The starting design was a 63-residue minibinder directed against a bacterial DUF5615 domain-containing protein.

Target sequence: MDKVKIYTDEDLAIAISRALRLRGFKAYTTIEQGRSNSSDEEQIEYATSIGAVLLTHNVQDFPRIHYEFMRRGEHHCGIIIAKQVSVGEIVRSFLHLASTLSAEDMEDRLEYLSNW

Starting binder sequence: SISADVAAEIVQVYEENKGPGQAEKVTDVMLDFMEDLGVEDEEDEGNNEDANELIDLVESLLA

The binder rested on the target through its second and third helices. Its Thr27, Met30, Leu31, Met34, Ala51, Ile55 and Val58 covered a largely nonpolar surface that included the target's Ala15, Ala19, Leu22, Val87, Gly88 and Val91. Around this patch, acidic binder residues paired with the target's Arg18, Arg23 and Arg92. All structures and binding outcomes described here were predicted by computer, not measured. Each design was made from, and compared with, the best one so far, termed the parent.

## Design 1: D28E and V58I

The binder's Asp28 formed salt bridges with target Arg23 and Arg92, and its Val58 lay against target Leu22. The variant with both lengthened was predicted to bind less strongly. Glu28 and Ile58 kept the same partners, so the contacts did not explain the decline.

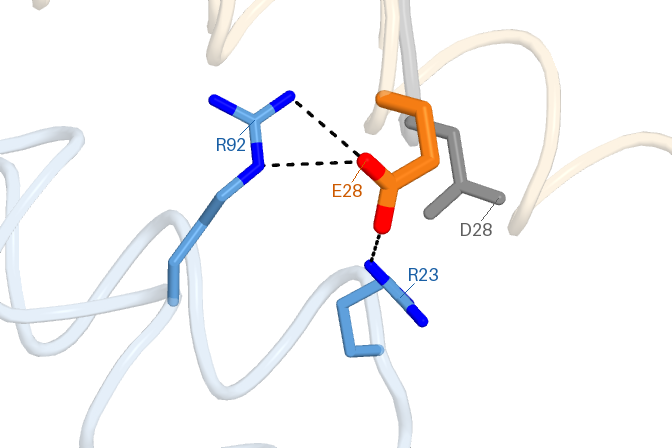
D28E beside target Arg23 and Arg92, with the old side chain gray, the new one orange and the target's residues blue. Throughout, dashed lines are the polar contacts of just the one model drawn; the description keeps to bonds found in a majority of the models.

## Design 2: D28E, V39G and G46D

The replacement of the bridging Asp28 was repeated alongside changes to Val39, which grazed target Ser86, and Gly46, which had no lasting partner. Predicted association was about on par with the parent's. Glu28 again bridged both arginines, while Gly39 and Asp46 stayed clear of the target. Either acid seemed acceptable at position 28, casting some suspicion on V58I in design 1.

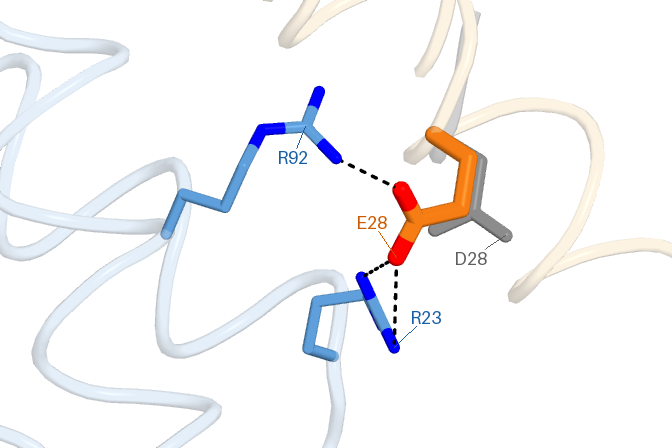
D28E with target Arg23 and Arg92.

## Design 3: L31A and D41L

The binder's Leu31 nestled against target Val91 and Arg92, whereas its Asp41 only brushed target His57 and Val85. These replacements sharply decreased predicted affinity, and the binder could not be placed reliably. Alanine may have left a hollow in the nonpolar contact, although D41L could have contributed.

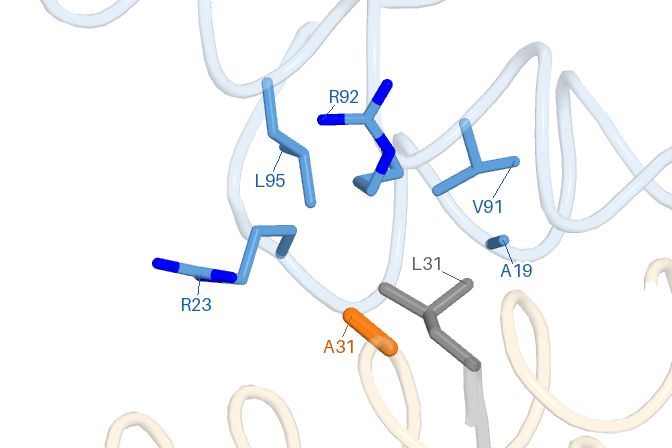
L31A amid target Ala19, Arg23, Val91, Arg92 and Leu95.

## Design 4: E35A, V39P and N48E

The binder's Glu35 touched target Gly88 and Glu89 and formed a salt bridge with Arg92. Val39 skimmed target Ser86, and Asn48 skimmed target Ala13 and Val87. The computed verdict was beneficial, and this design became the parent.

Ala35 retained only Gly88, Pro39 met Val85, and Glu48 lay against Ala13 and hydrogen-bonded to the backbone of target Ile14. The binder's Met34 shifted from Gly88 to Val87. Removing an acid near Glu89, stiffening the loop with proline or adding the hydrogen bond could each have helped.

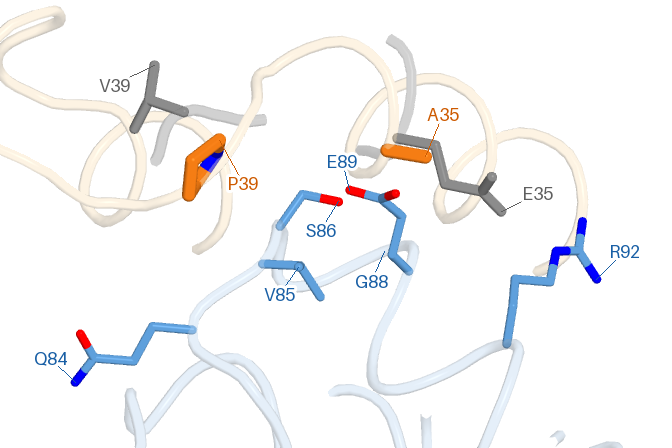
E35A and V39P near target Val85, Gly88, Glu89 and Arg92.

## Design 5: E48L and E59R

The binder's Glu48 contacted target Ala13 and Ile14, while its Glu59 paired with target Arg18 and touched Leu22. The variant lost much of its predicted affinity. Neither new side chain held on to the target, and the salt bridge between binder Glu24 and target Arg23 also disappeared. Placing a positive charge near Arg18 plausibly introduced repulsion.

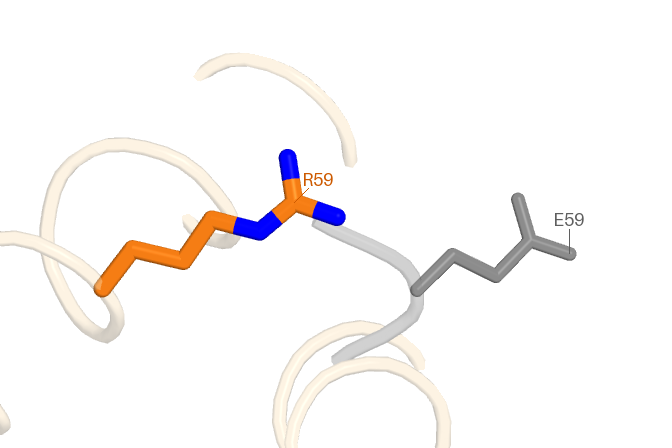
E59R, with the old binder laid onto the new pose and no target residue close enough to draw.

## Design 6: E24Y and L31K

The binder's Glu24 paired with target Arg23, and Leu31 adjoined target Val91 and Arg92. This variant was expected to bind far less strongly, and no trustworthy arrangement emerged. Tyrosine removed a complementary charge, while lysine brought a positive one into a nonpolar site flanked by arginines. Either could have been responsible.

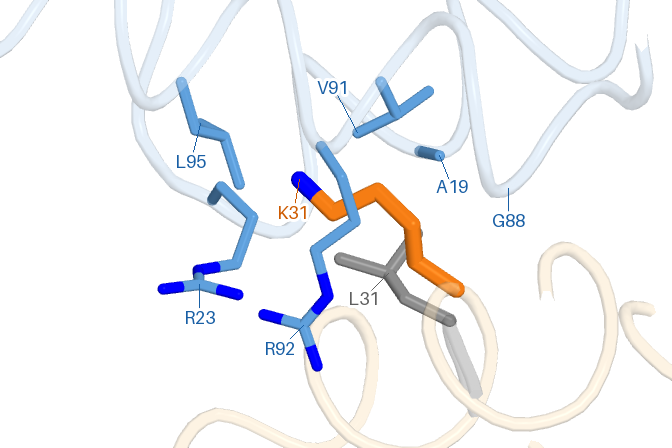
L31K near target Arg23, Val91 and Arg92, with the variant laid onto the earlier design's pose.

## Design 7: D36Q and E48Y

The binder's Asp36 had no persistent partner, whereas Glu48 touched target Ala13 and bonded to the Ile14 backbone. Modelled association roughly matched the parent's. Gln36 remained free, and Tyr48 lay against Ala13 and Ile14 without the hydrogen bond, suggesting that this bond was dispensable or that the ring compensated for it.

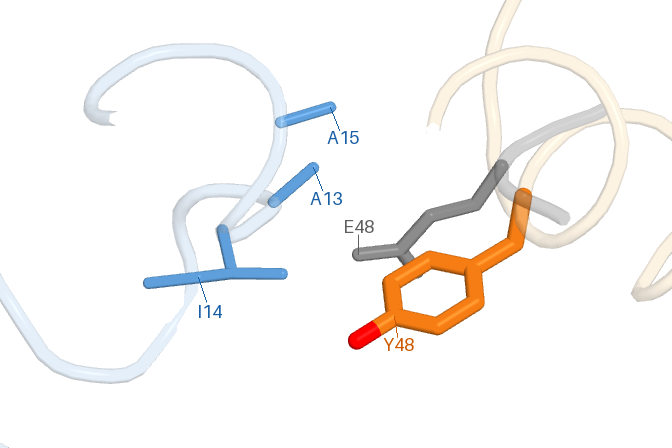
E48Y beside target Ala13, Ile14 and Ala15.

## Design 8: M34Q and A51V

The binder's Met34 and Ala51 both leaned on target Val87. Replacing them greatly reduced predicted affinity and left the complex uncertain. A polar amide may have suited this greasy surface poorly, or a branched valine may have crowded it.

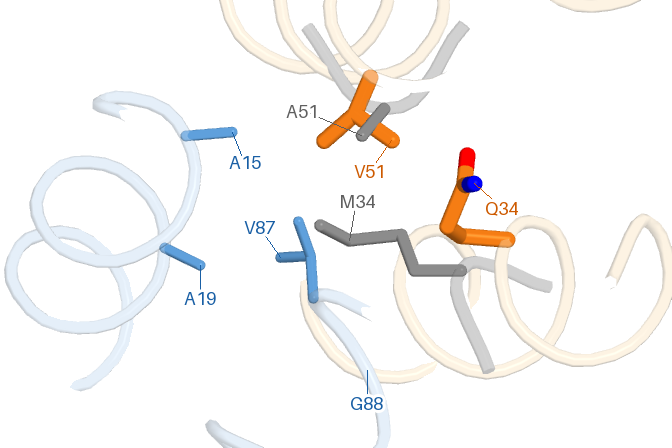
M34Q and A51V near target Ala15, Ala19, Val87 and Gly88.

## Design 9: E24D, M34Y and N52D

The binder's Glu24 paired with target Arg23, Met34 touched target Val87, and Asn52 hydrogen-bonded to target Arg18. The computed effect was strongly detrimental, with no dependable binding geometry. Both aspartates were reasonable partners for arginine in charge, so the rigid ring at position 34 was a plausible, though unproven, cause.

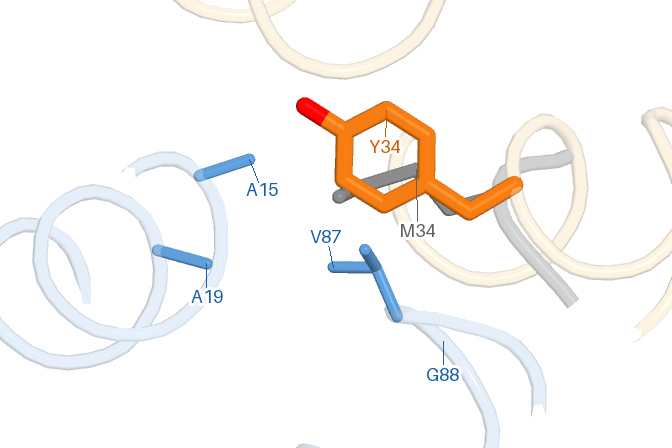
M34Y near target Ala15, Ala19, Val87 and Gly88.

## Design 10: D28S, D32Q and N52Q

The binder's Asp28 bridged target Arg23 and Arg92, Asp32 paired with Arg92, and Asn52 bonded to target Arg18. The variant suffered a large loss of predicted affinity. Gln52 preserved its hydrogen bond and reached Ala15, but Ser28 and Gln32 made only glancing contact with the arginines, and binder Leu31 parted from Arg92. Neutralizing both acids was the likeliest explanation.

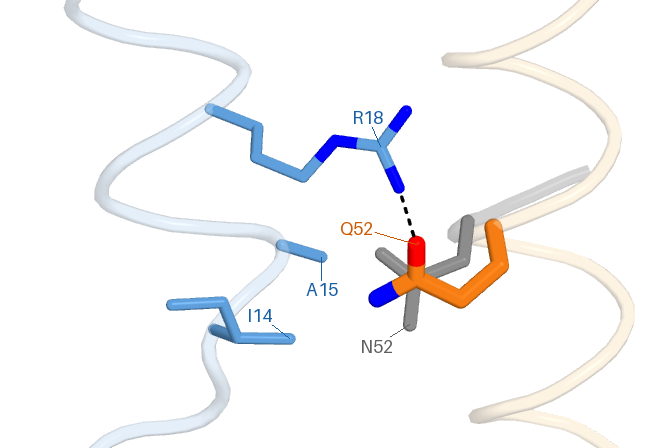
N52Q with target Ile14, Ala15 and Arg18.

## Design 11: E48K and E59D

The binder's Glu48, beside target Ala13 and Ile14, and Glu59, beside target Arg18 and Leu22, were replaced again. The variant was expected to bind about as strongly as the parent. Lys48 disengaged, and Asp59 kept Leu22 but lost the salt bridge. Neither polar link therefore appeared essential, which suggested that design 5 had suffered more from what it introduced than from losing them.

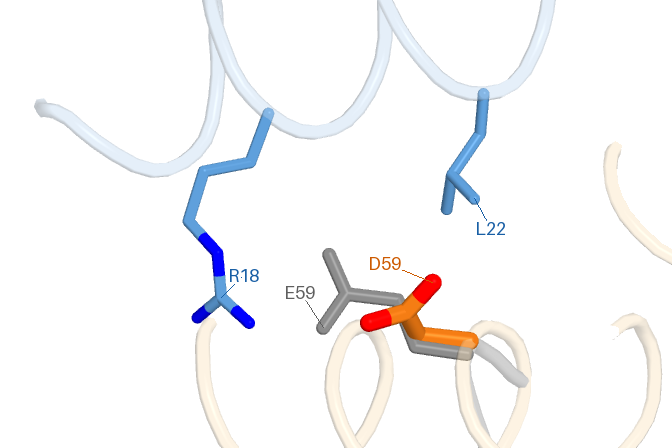
E59D near target Arg18 and Leu22.

## Design 12: A35Q and I55Y

The binder's Ala35 sat against target Gly88, and Ile55 against target Ala15 and Arg18. Association was predicted to be heavily disfavored relative to the parent, and the binder's position was unresolved. Since position 35 had accommodated glutamate at the start, the bulky Tyr55 was the likelier obstacle.

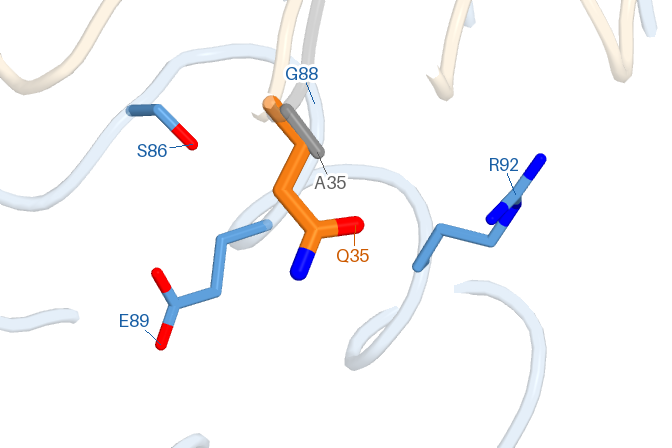
A35Q near target Ser86, Gly88, Glu89 and Arg92.

## Design 13: A51I, I55A and V58L

Along the binder's third helix, Ala51 met target Val87, Ile55 met Ala15 and Arg18, and Val58 met Leu22. The replacements lowered predicted affinity steeply. Ile51 and Leu58 kept their partners, but Ala55 no longer reached Ala15, and binder Glu24 lost its salt bridge to Arg23. Enlarging the flanking residues while shrinking the middle one may have unseated the helix.

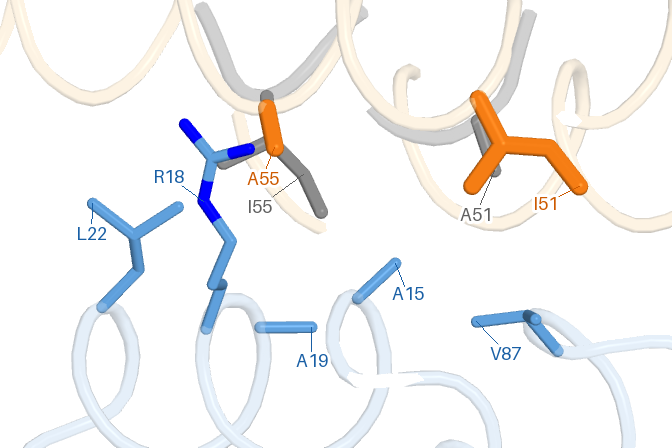
I55A and A51I facing target Ala15, Arg18, Ala19, Leu22 and Val87.

## Design 14: M34A and N52L

The binder's Met34 contacted target Val87, and Asn52 hydrogen-bonded to target Arg18. The computed verdict was detrimental. Ala34 merely grazed Ser86 and Gly88, while Leu52 spread over Ile14, Ala15 and Arg18. That added nonpolar contact apparently did not offset the loss of methionine's reach or of the hydrogen bond.

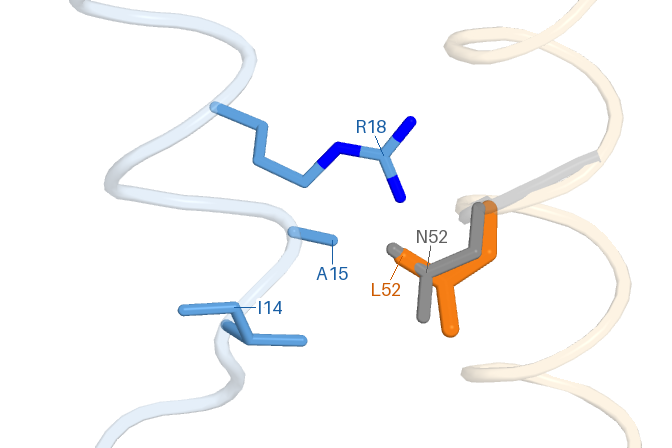
N52L with target Ile14, Ala15 and Arg18.

## Design 15: A35L, N52D and I55Y

The binder's Ala35 adjoined target Gly88, Asn52 bonded to target Arg18, and Ile55 touched Ala15 and Arg18. Predicted affinity fell drastically, and no credible complex formed. Tyr55 again seemed too large for its site, although N52D had also appeared in a design with a large predicted loss.

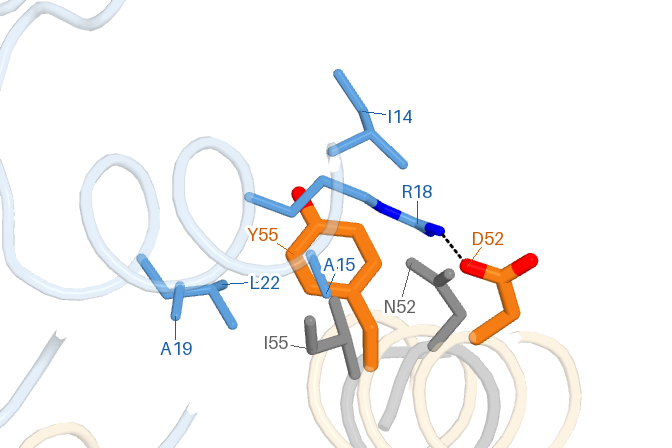
I55Y and N52D near target Ile14, Ala15, Arg18, Ala19 and Leu22.

## Design 16: A51L and I55P

The binder's Ala51 faced target Val87, and Ile55 faced target Ala15 and Arg18. The variant was predicted to bind much less strongly and could not be docked with confidence. Proline lacks the backbone hydrogen that a helix needs and probably distorted this one, while leucine may have crowded Val87.

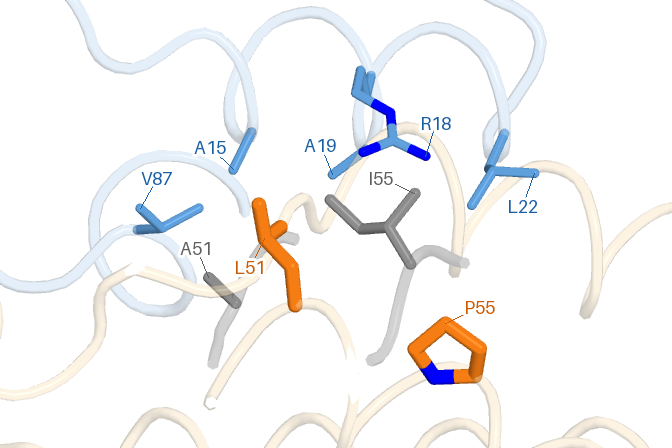
I55P and A51L near target Ala15, Arg18 and Val87, with the variant laid onto the earlier design's pose.

## Design 17: T27I, P39W and V58Y

The binder's Thr27 touched target Leu22 and Arg23, Pro39 touched Val85, and Val58 touched Leu22. Modelled association was strongly disfavored. Ile27 and Tyr58 kept their partners, but Trp39 found none. The binder's Asp28 also lost its salt bridge to Arg23, and its Met30 left Leu22, suggesting that extra bulk around Leu22 had displaced the second helix.

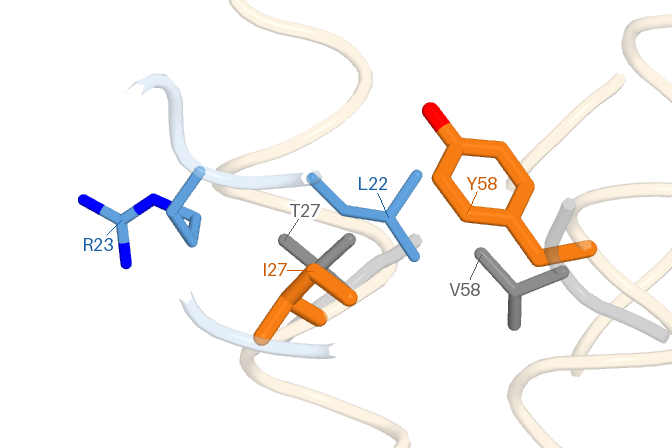
T27I and V58Y beside target Leu22 and Arg23.

## Design 18: E40Y and I55V

The binder's loop residue Glu40 made only slight contact with target Ala13, while Ile55 lay on target Ala15 and Arg18. The replacements increased predicted affinity, and this design became the parent.

Tyr40 settled among the target's Ala13, Ile16, His57, Gln84 and Val87, hydrogen-bonding to His57 and the Ala13 backbone. Val55 kept isoleucine's partners, and binder Met30 regained target Ala19. The ring and hydroxyl, filling a largely unused pocket, probably supplied the gain, although E40Y was not tested alone.

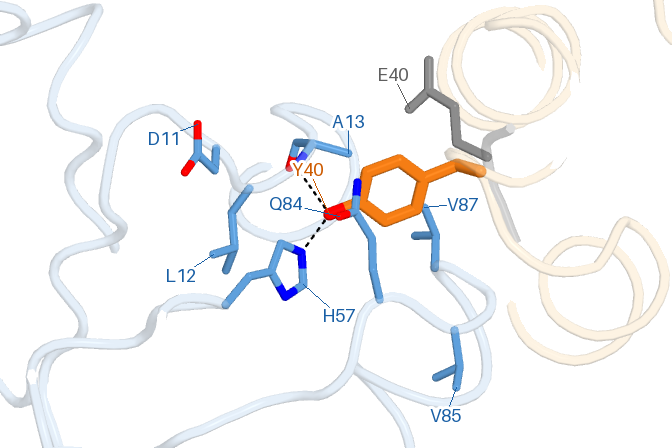
E40Y among target Ala13, His57, Gln84 and Val87.

## Design 19: L31D, Y40F and A51D

The binder's Leu31 adjoined target Val91 and Arg92, Tyr40 occupied the pocket at target His57, and Ala51 met target Val87. The computed effect was severely detrimental, and the binding mode was lost. Burying acids against valines was probably costly enough to obscure any effect of removing the tyrosine hydroxyl.

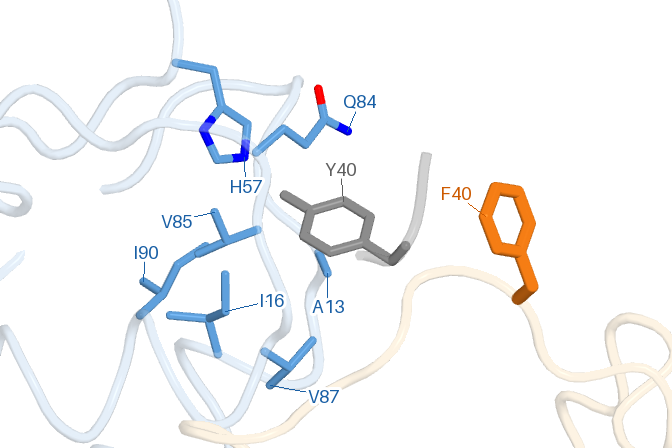
Y40F near target Ala13, Ile16, His57 and Gln84, with the variant laid onto the earlier design's pose.

## What the predictions favored

Design 18 was the best overall, carrying E35A, V39P, E40Y, N48E and I55V. It had a confidently modelled interface and was predicted to bind far better than the starting design.

Final binder sequence: SISADVAAEIVQVYEENKGPGQAEKVTDVMLDFMADLGPYDEEDEGNEEDANELVDLVESLLA

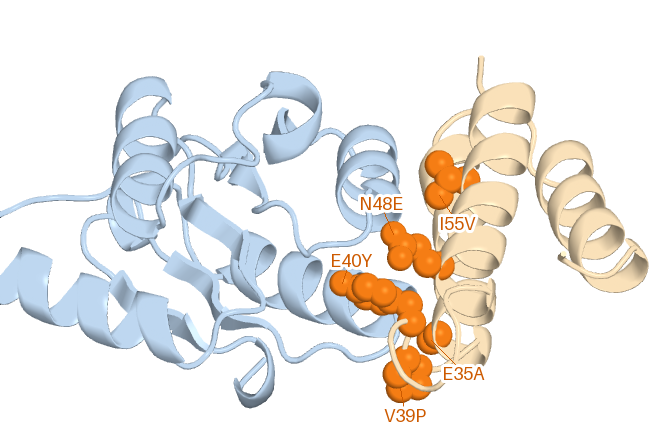
The final complex, with the target pale blue, the binder pale orange and side chains that differ from the start as orange spheres.

The predictions favored a closely fitted nonpolar center. On the binder, this meant leucine at position 31 against target Val91, methionine at 34 and alanine at 51 against Val87, valine or isoleucine at 55 over Ala15, and Thr27, Met30 and Val58 around Leu22. They also favored acids at the rim, especially at binder positions 28 and 32 facing target Arg23 and Arg92, with further pairs from 24 to Arg23 and from 56 and 59 to Arg18. In the binder's loop, the best design set proline at 39 against target Val85 and tyrosine at 40 in the pocket beside His57. Position 48 accepted varied side chains.

Because replacements always came in groups, the cautions were inferences. The predictions argued against enlarging binder positions 51 or 58, placing an aromatic ring or proline at 55, shrinking or charging the nonpolar center, and confronting the target's arginines with neutralized acids or positive charges.